# Fitting a helical minibinder to a fibronectin type-III domain

A β-sheet surface poses an awkward chemical problem. Here, valine and isoleucine side chains lie among charged and hydrogen-bonding groups, and a binder must cover the greasy patches without burying polar atoms that have no partner. Our target is a fibronectin type-III domain-containing protein from Acidobacteriota, and our binder is a 65-residue, three-helix miniprotein.

Target sequence: MTQLVAHVESIAGDDEGLIMSAGLDVRAAAAPASTTPSAPPALTATAGDHDGEIDLSWDTVRGARSYVVERSPDPPTESSWTHAAVSTRSQTTIEELTSGTRYWFRVAAITATGQSGWSNPAMKIAP

Starting binder: METLEKMIEAFEEEAPGPEAQAYIKSFKKLFEELKKEGEDGENEEILKETFIIMYKLYLEKIKKS

Co-folded model of the target and the binder:
Amino acid sequence: MTQLVAHVESIAGDDEGLIMSAGLDVRAAAAPASTTPSAPPALTATAGDHDGEIDLSWDTVRGARSYVVERSPDPPTESSWTHAAVSTRSQTTIEELTSGTRYWFRVAAITATGQSGWSNPAMKIAP
Amino acid sequence: METLEKMIEAFEEEAPGPEAQAYIKSFKKLFEELKKEGEDGENEEILKETFIIMYKLYLEKIKKS
């Protein structure tokens, strides 16, 4: 077992209360969708100030304290998304892209209750 | 913030490939940005929340590859 996995698992501990809560997650497949934060709306991709830069902006999500951004080459598929950025604001600039190449982006909010679903994707050709 | 630095180091040791490096680079940037705002418990909580989600996303990606 790697050090990082062991650290994440230690947060859960061996507490019987946590184990019982984890057992209740089986029931949650039907119940707790209402506790998931909303996907960020209005994701927009625009050409950045410099070659290879794309500016992203979206609307804030209630309760979000950070956002994670992914990018994909064209065409996007279920497995094509890779990490692009993280931000505490509802905007970021993605750098070091290949000029003239079409990129897709999506964003999810991070709250104390977890990650939201992904936004509608936005496309832009890197300047 | 020392605990977060140790988690970053463990991530680098566990997964040196380019997928992990993208997450590590992004998280380090966030860590430095929040450190410049001054130390408080809210920023530490934001960093912990973000790290947990980024690590989960990383694990999902390597399982699919």

Every structure here, and every judgment that binding rises, falls or holds, comes from computation rather than measurement. Each mutant alters the baseline, meaning the best binder so far. Mutations are always in the binder, and the partners they touch are in the target.

## Mutant 1

We change glutamate 45 to aspartate, glutamate 49 to valine, tyrosine 55 to arginine and leucine 57 to methionine. Both glutamates form salt bridges with target Arg65; the tyrosine touches Leu4 and Val8, the leucine Val68 and Trp118.

The mutant's predicted binding parallels the baseline, which stays. In a shifted pose, binder Asp45 keeps its bridge and Met57 adds target Gln115, while Val49 loses its bridge and Arg55 has no lasting partner. Gains and losses may cancel.

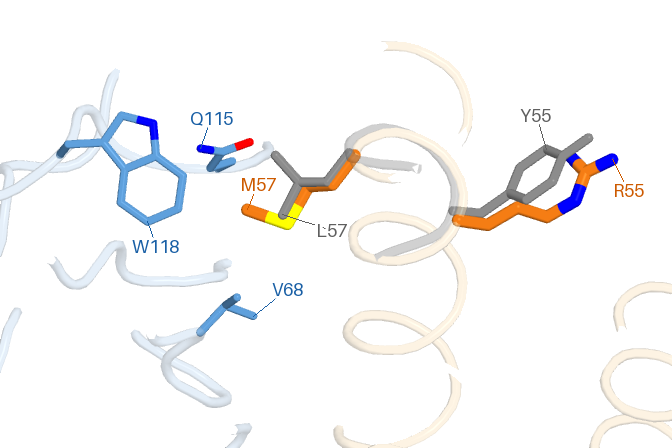
Binder Leu57 to Met and Tyr55 to Arg, with old side chains gray, new ones orange, and target Val68, Gln115 and Trp118 blue. In every panel, a dashed line is a polar contact in that particular model; the text counts only contacts that most of the models share.

## Mutant 2

The mutations are phenylalanine 11 to histidine, alanine 22 to asparagine, tyrosine 23 to lysine and phenylalanine 27 to tyrosine. Position 11 touches target Leu4, 22 and 23 rest against His83, and 27 has no stable partner.

Computed against the baseline, the outcome is strongly negative for binding. No reliable pose emerges. The added polarity may disturb both the binder's core and its fit around target His83.

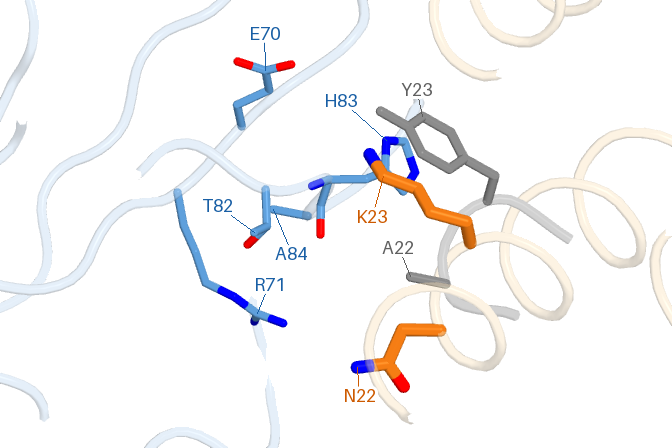
Binder Ala22 to Asn and Tyr23 to Lys, overlaid on the baseline pose near target Thr82, His83 and Ala84.

## Mutant 3

We change glutamate 13 to glutamine, tyrosine 23 to valine, glutamate 49 to glycine and isoleucine 53 to valine. Position 13 grazes target Gln3, 23 touches His83, 49 bridges to Arg65, and 53 covers Ile110, Gly114 and Gln115.

Our model estimates that binding barely changes, so the baseline stays. Binder Val23 still meets target His83, and Val53 retains Ile110 and Gln115. Both bridges to target Arg65 vanish, suggesting they are dispensable, although new contacts from binder Glu19 to target Thr82 and His83 may compensate.

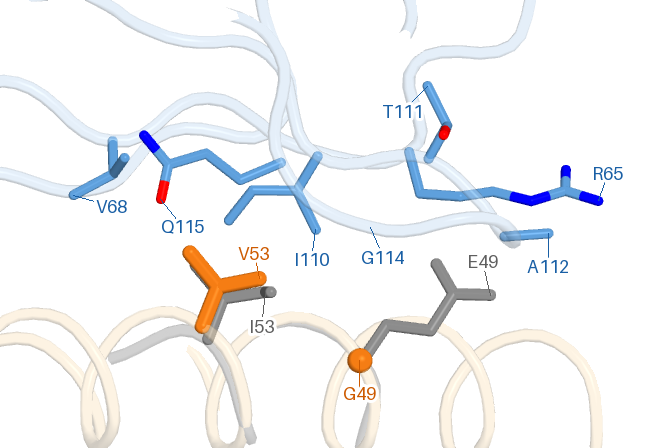
Binder Ile53 to Val and Glu49 to Gly, with target Arg65, Ile110 and Gln115.

## Mutant 4

Here we have phenylalanine 27 to tryptophan, isoleucine 46 to tyrosine, methionine 54 to tryptophan and leucine 57 to glutamate. Position 27 has no partner, 46 touches target Arg65, 54 Val86, and 57 Val68 and Trp118.

The mutant is predicted to underperform the baseline badly. Binder Trp27 reaches target Val86, but the other three lose those partners. Bulky rings probably spoil the fit, and a carboxylate is poorly suited to the nonpolar Val68 and Trp118 patch.

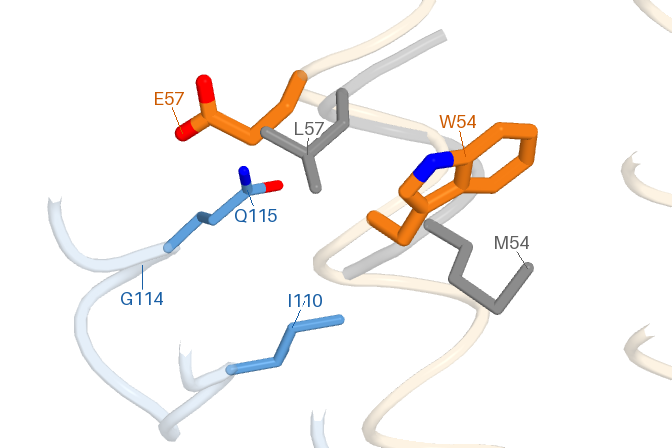
Binder Leu57 to Glu and Met54 to Trp, near target Ile110, Gly114 and Gln115.

## Mutant 5

We change methionine 1 to serine, lysine 48 to methionine, glutamate 49 to valine and leucine 57 to methionine. The first two have no steady partners; 49 meets target Arg65 and Ala112, and 57 Val68 and Trp118.

The computed outcome is positive for binding, and all four mutations enter the baseline. Binder Met48 picks up target Ile11, Val49 only skims the surface, and flexible Met57 adds Gln115. Extra nonpolar packing may help, but the changes at 49 and 57 also occur in mutant 1 without a net gain.

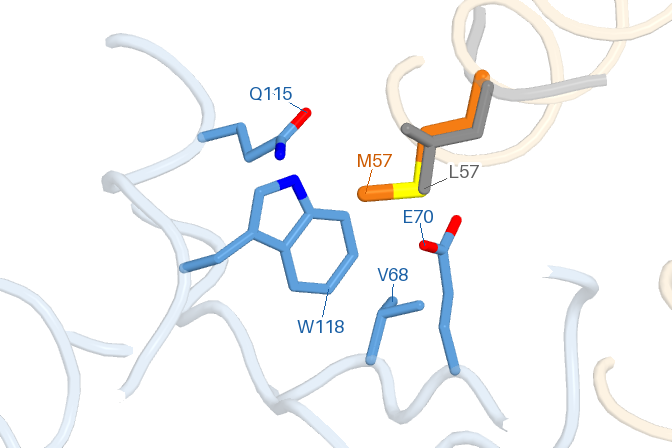
Binder Leu57 to Met, with target Val68, Glu70, Gln115 and Trp118.

## Mutant 6

The mutations are glutamate 14 to asparagine, glutamate 19 to tyrosine, tyrosine 23 to phenylalanine and leucine 30 to tyrosine. Position 14 hydrogen-bonds to the target's N-terminal residues, 19 grazes Thr82 and His83, 23 touches His83, and 30 covers Val86.

Our model estimates sharply diminished binding and cannot place the binder with confidence. Tyrosine may be too large over target Val86, or the lost hydrogen bonds may matter.

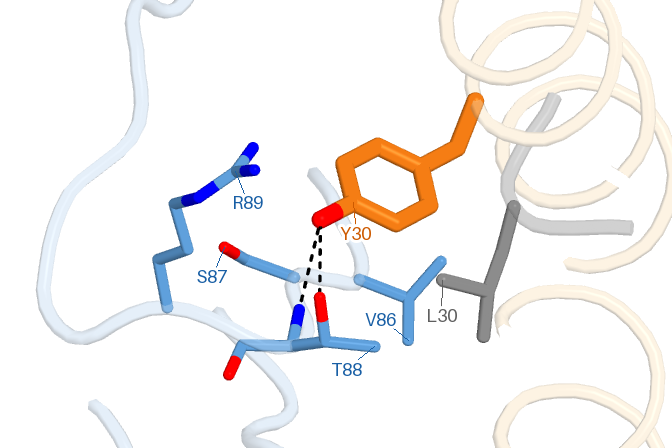
Binder Leu30 to Tyr, near target Val86, Ser87 and Thr88.

## Mutant 7

We change methionine 7 to isoleucine, alanine 22 to valine, leucine 34 to methionine and isoleucine 46 to leucine. These touch target Ile11, His83, Thr88 and Arg65, respectively.

Predicted binding falls far below the baseline. Positions 7, 22 and 46 gain neighbors, yet the pose moves, 34 loses contact, and the salt bridges to target Arg65 and Glu70 break. Even conservative substitutions can apparently push helices out of alignment.

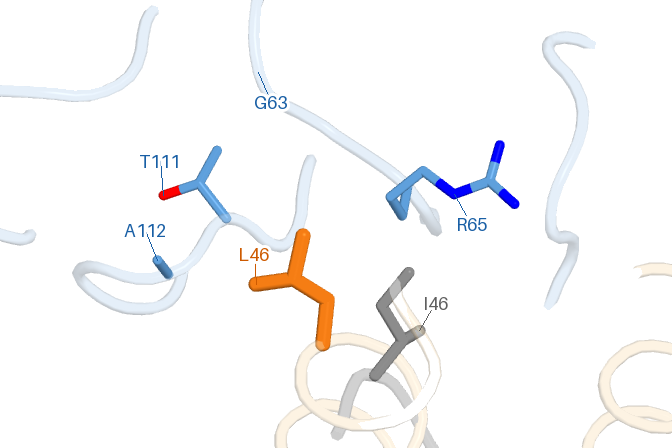
Binder Ile46 to Leu, with target Arg65, Thr111 and Ala112.

## Mutant 8

Here we have leucine 4 to isoleucine, glycine 41 to alanine and glutamate 45 to aspartate. Only the glutamate engages the target, bridging to Arg65.

The computed outcome favors binding, and all three mutations join the baseline. Binder Asp45 keeps the bridge and now also packs against target Arg65; the others remain out of contact. The shorter acid may fit more snugly, while alanine, a better helix former than glycine, may steady the third helix.

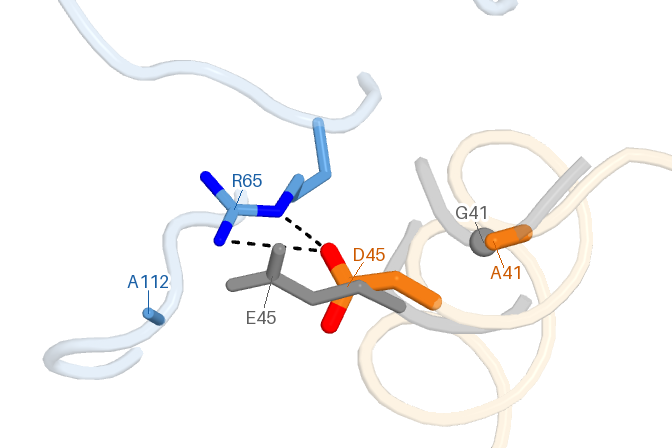
Binder Glu45 to Asp and Gly41 to Ala, near target Arg65 and Ala112.

## Mutant 9

We change methionine 7 to tryptophan, alanine 22 to histidine, phenylalanine 51 to aspartate and lysine 56 to arginine. Positions 7 and 51 brush target Leu4, 22 touches His83, and 56 has no partner.

Our model estimates a large loss of binding, with no trustworthy pose. Replacing phenylalanine with a charge may destabilize the helical bundle, and enlarging position 22 may crowd target His83.

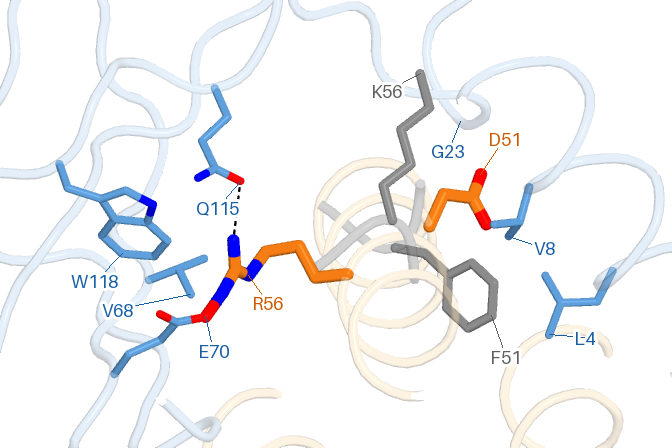
Binder Lys56 to Arg and Phe51 to Asp, with target Leu4, Val8, Gln115 and Trp118.

## Mutant 10

The mutations are serine 26 to phenylalanine, aspartate 45 to glutamine, phenylalanine 51 to leucine and lysine 61 to valine. The serine hydrogen-bonds to target His83 and the Val86 backbone, and the phenylalanine brushes Leu4. The aspartate pairs with Arg65, and the lysine with Glu70 and the Trp81 backbone.

The mutant is predicted to trail the baseline by far. Its placement is uncertain, plausibly because the new side chains cannot reproduce that set of polar anchors.

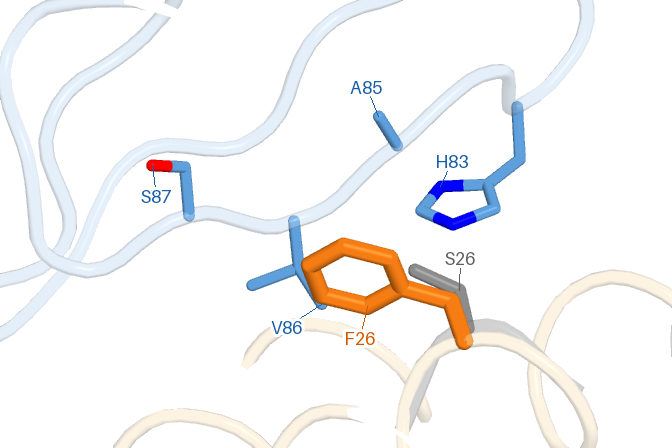
Binder Ser26 to Phe, overlaid on the baseline pose beside target His83, Ala85 and Val86.

## Mutant 11

We change phenylalanine 11 to tyrosine, threonine 50 to glutamate and lysine 56 to leucine. The phenylalanine touches target Leu4, the threonine hydrogen-bonds to Ser66, and the lysine has no partner.

The computed outcome is heavily negative for binding, and no dependable pose is found. A long, charged side chain may not fit where threonine meets target Ser66.

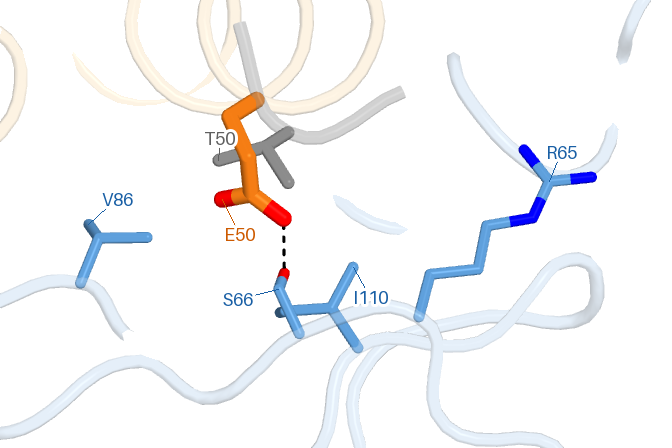
Binder Thr50 to Glu, among target Arg65, Ser66, Val86 and Ile110.

## Mutant 12

Here we have methionine 7 to proline, glutamate 13 to lysine, isoleucine 53 to threonine and isoleucine 62 to lysine. Position 7 grazes target Leu4, 53 covers Ile110 and Gly114, and the others have no partners.

Our model estimates diminished binding. The pose shifts, with binder Thr53 touching target Ile110 and Gln115, and Lys62 grazing Asp15. Proline, which cannot donate a backbone hydrogen bond, may distort the first helix.

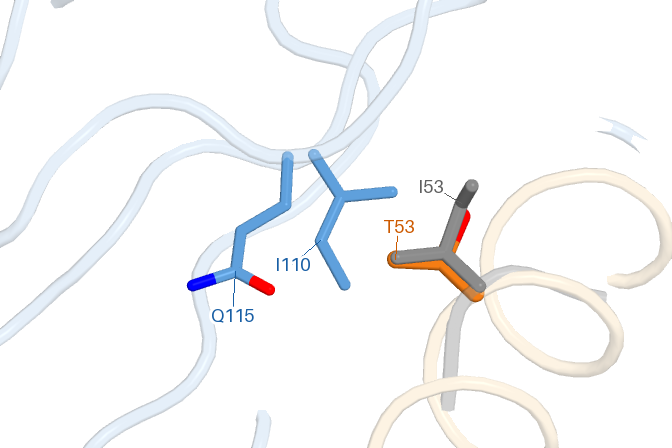
Binder Ile53 to Thr, with target Ile110 and Gln115.

## Mutant 13

We change isoleucine 53 to threonine, tyrosine 55 to arginine, lysine 64 to asparagine and serine 65 to glutamine. The isoleucine covers target Ile110 and Gly114, the tyrosine touches Leu4, Val5 and Val8, and the last two have no partners.

Predicted binding outperforms the baseline, which takes on all four mutations. Only binder Thr53 keeps steady contact; its methyl and hydroxyl plausibly suit nonpolar Ile110 beside polar Gln115 on the target. It also appears in mutant 12, so its companions evidently matter.

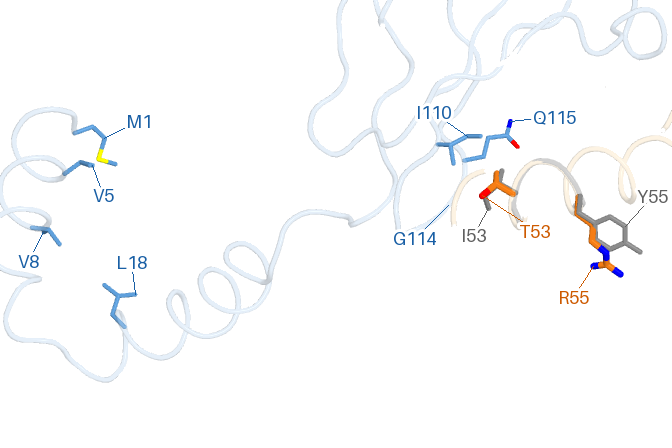
Binder Ile53 to Thr and Tyr55 to Arg, with target Val5, Val8, Ile110 and Gln115.

## Mutant 14

The mutations are lysine 6 to alanine, glutamate 9 to lysine and isoleucine 52 to glycine. None of these positions holds a target contact.

The computed outcome is flat for binding, and the baseline stays. The replacements also lie clear of the target, which probably explains the tolerance, though binder Thr53 loses target Gln115.

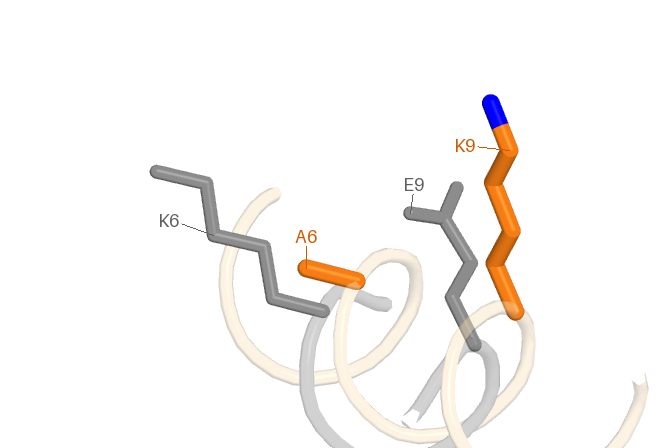
Binder Lys6 to Ala and Glu9 to Lys, with no target residue near enough to draw.

## Mutant 15

We change threonine 3 to glutamate, glutamate 13 to lysine, valine 49 to isoleucine and threonine 53 to asparagine. The first two have no partners; 49 touches target Arg65, and 53 Ile110 and Gln115.

Our model estimates essentially unchanged binding, so we keep the baseline. Binder Ile49 adds target Ile110, Asn53 loses Gln115, and Asp45 loses its salt bridge. This region seems forgiving.

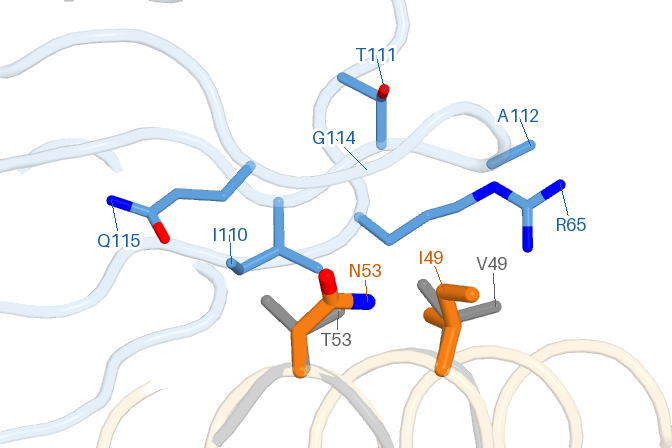
Binder Val49 to Ile and Thr53 to Asn, with target Arg65, Ile110 and Gln115.

## Mutant 16

Here we have tyrosine 23 to alanine, valine 49 to isoleucine, threonine 50 to leucine and threonine 53 to isoleucine. Position 23 touches target His83, 49 Arg65, and 53 Ile110 and Gln115, while 50 hydrogen-bonds to Ser66.

The mutant is predicted to underperform the baseline. Binder Leu50 lies against target Ser66 and Val86 but offers no hydroxyl, and Met54 loses Val86. Covering a serine without satisfying it is a likely cost.

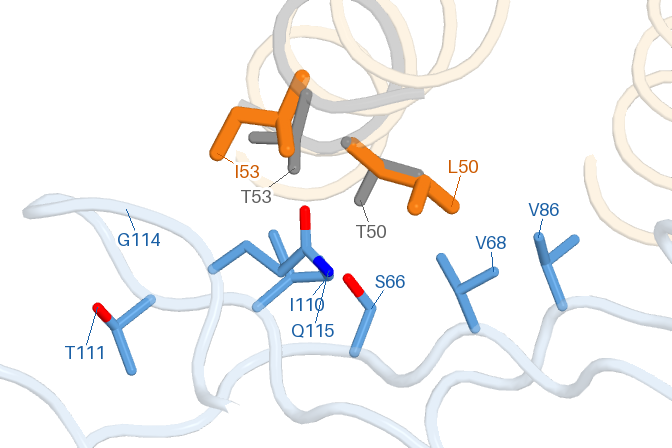
Binder Thr50 to Leu and Thr53 to Ile, with target Ser66, Val86 and Ile110.

## Mutant 17

We change leucine 34 to isoleucine, threonine 50 to alanine and lysine 61 to phenylalanine. The leucine grazes target Thr88, the threonine bonds to Ser66, and the lysine bonds to Glu70 and the Trp81 backbone.

The computed outcome is negative for binding. All three replacements make only glancing contact. Phenylalanine removes a charge near target Arg106, but the lost polar bonds apparently outweigh any relief from repulsion.

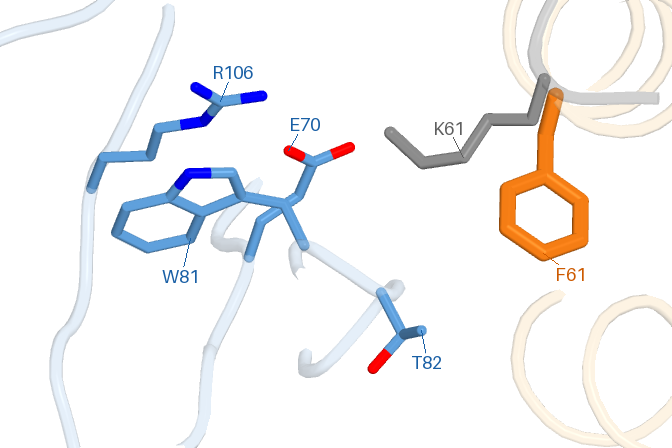
Binder Lys61 to Phe, with target Glu70, Trp81, Thr82 and Arg106.

## Mutant 18

The mutations are alanine 22 to glutamate, serine 26 to aspartate and threonine 50 to isoleucine. The alanine touches target His83, the serine bonds to His83 and the Val86 backbone, and the threonine bonds to Ser66.

Our model estimates greatly diminished binding. Binder Glu22 scarcely reaches target His83, Asp26 keeps only the His83 bond, and Ile50 touches Ser66 without bonding. Hydroxyls both donate and accept hydrogen bonds, a versatility probably missed here.

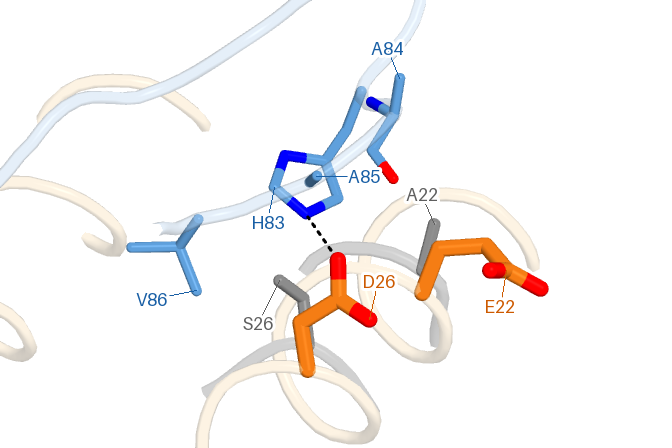
Binder Ser26 to Asp and Ala22 to Glu, beside target His83, Ala85 and Val86.

## What this target wants

The best design is mutant 13, which also inherits the mutations of mutants 5 and 8. It has a confidently modelled interface and is predicted to bind far better than the start.

Final binder: SETIEKMIEAFEEEAPGPEAQAYIKSFKKLFEELKKEGEDAENEDILMVTFITMRKMYLEKIKNQ

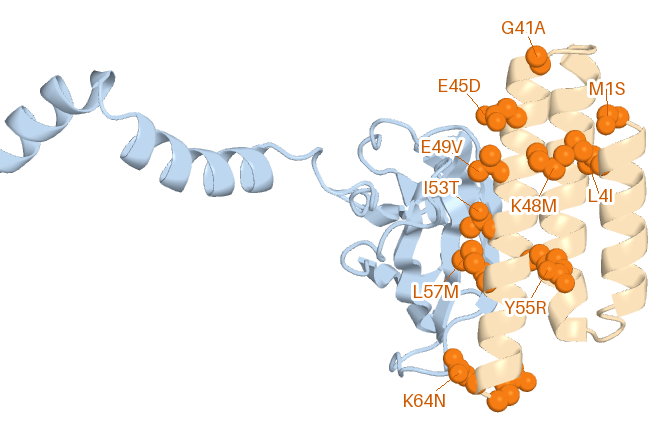
The final complex, with the target pale blue, the binder pale orange, and side chains that differ from the start as orange spheres.

Because mutations always come in groups, each positional preference is an inference. The predictions favor small hydroxyl side chains at binder Ser26, facing target His83 and the Val86 backbone, and at binder Thr50, facing target Ser66. They also favor a small binder Ala22 against target His83, and binder Lys61 reaching target Glu70 and Trp81. Every mutant that replaces one of these four fares worse.

Around those anchors, the predictions favor aliphatic packing: binder Leu30 and Met54 on target Val86, Ile46 on Arg65, and Met57 on Val68 and Trp118. Binder positions 23, 45, 49 and 53 allow more choice, with tyrosine, aspartate, valine and threonine in the best design.

The predictions argue against large rings at the packed binder positions 26, 30, 46 and 54, acids at 50, 51 or 57, proline in the first helix, and trading the anchoring hydrogen bonds for extra nonpolar surface.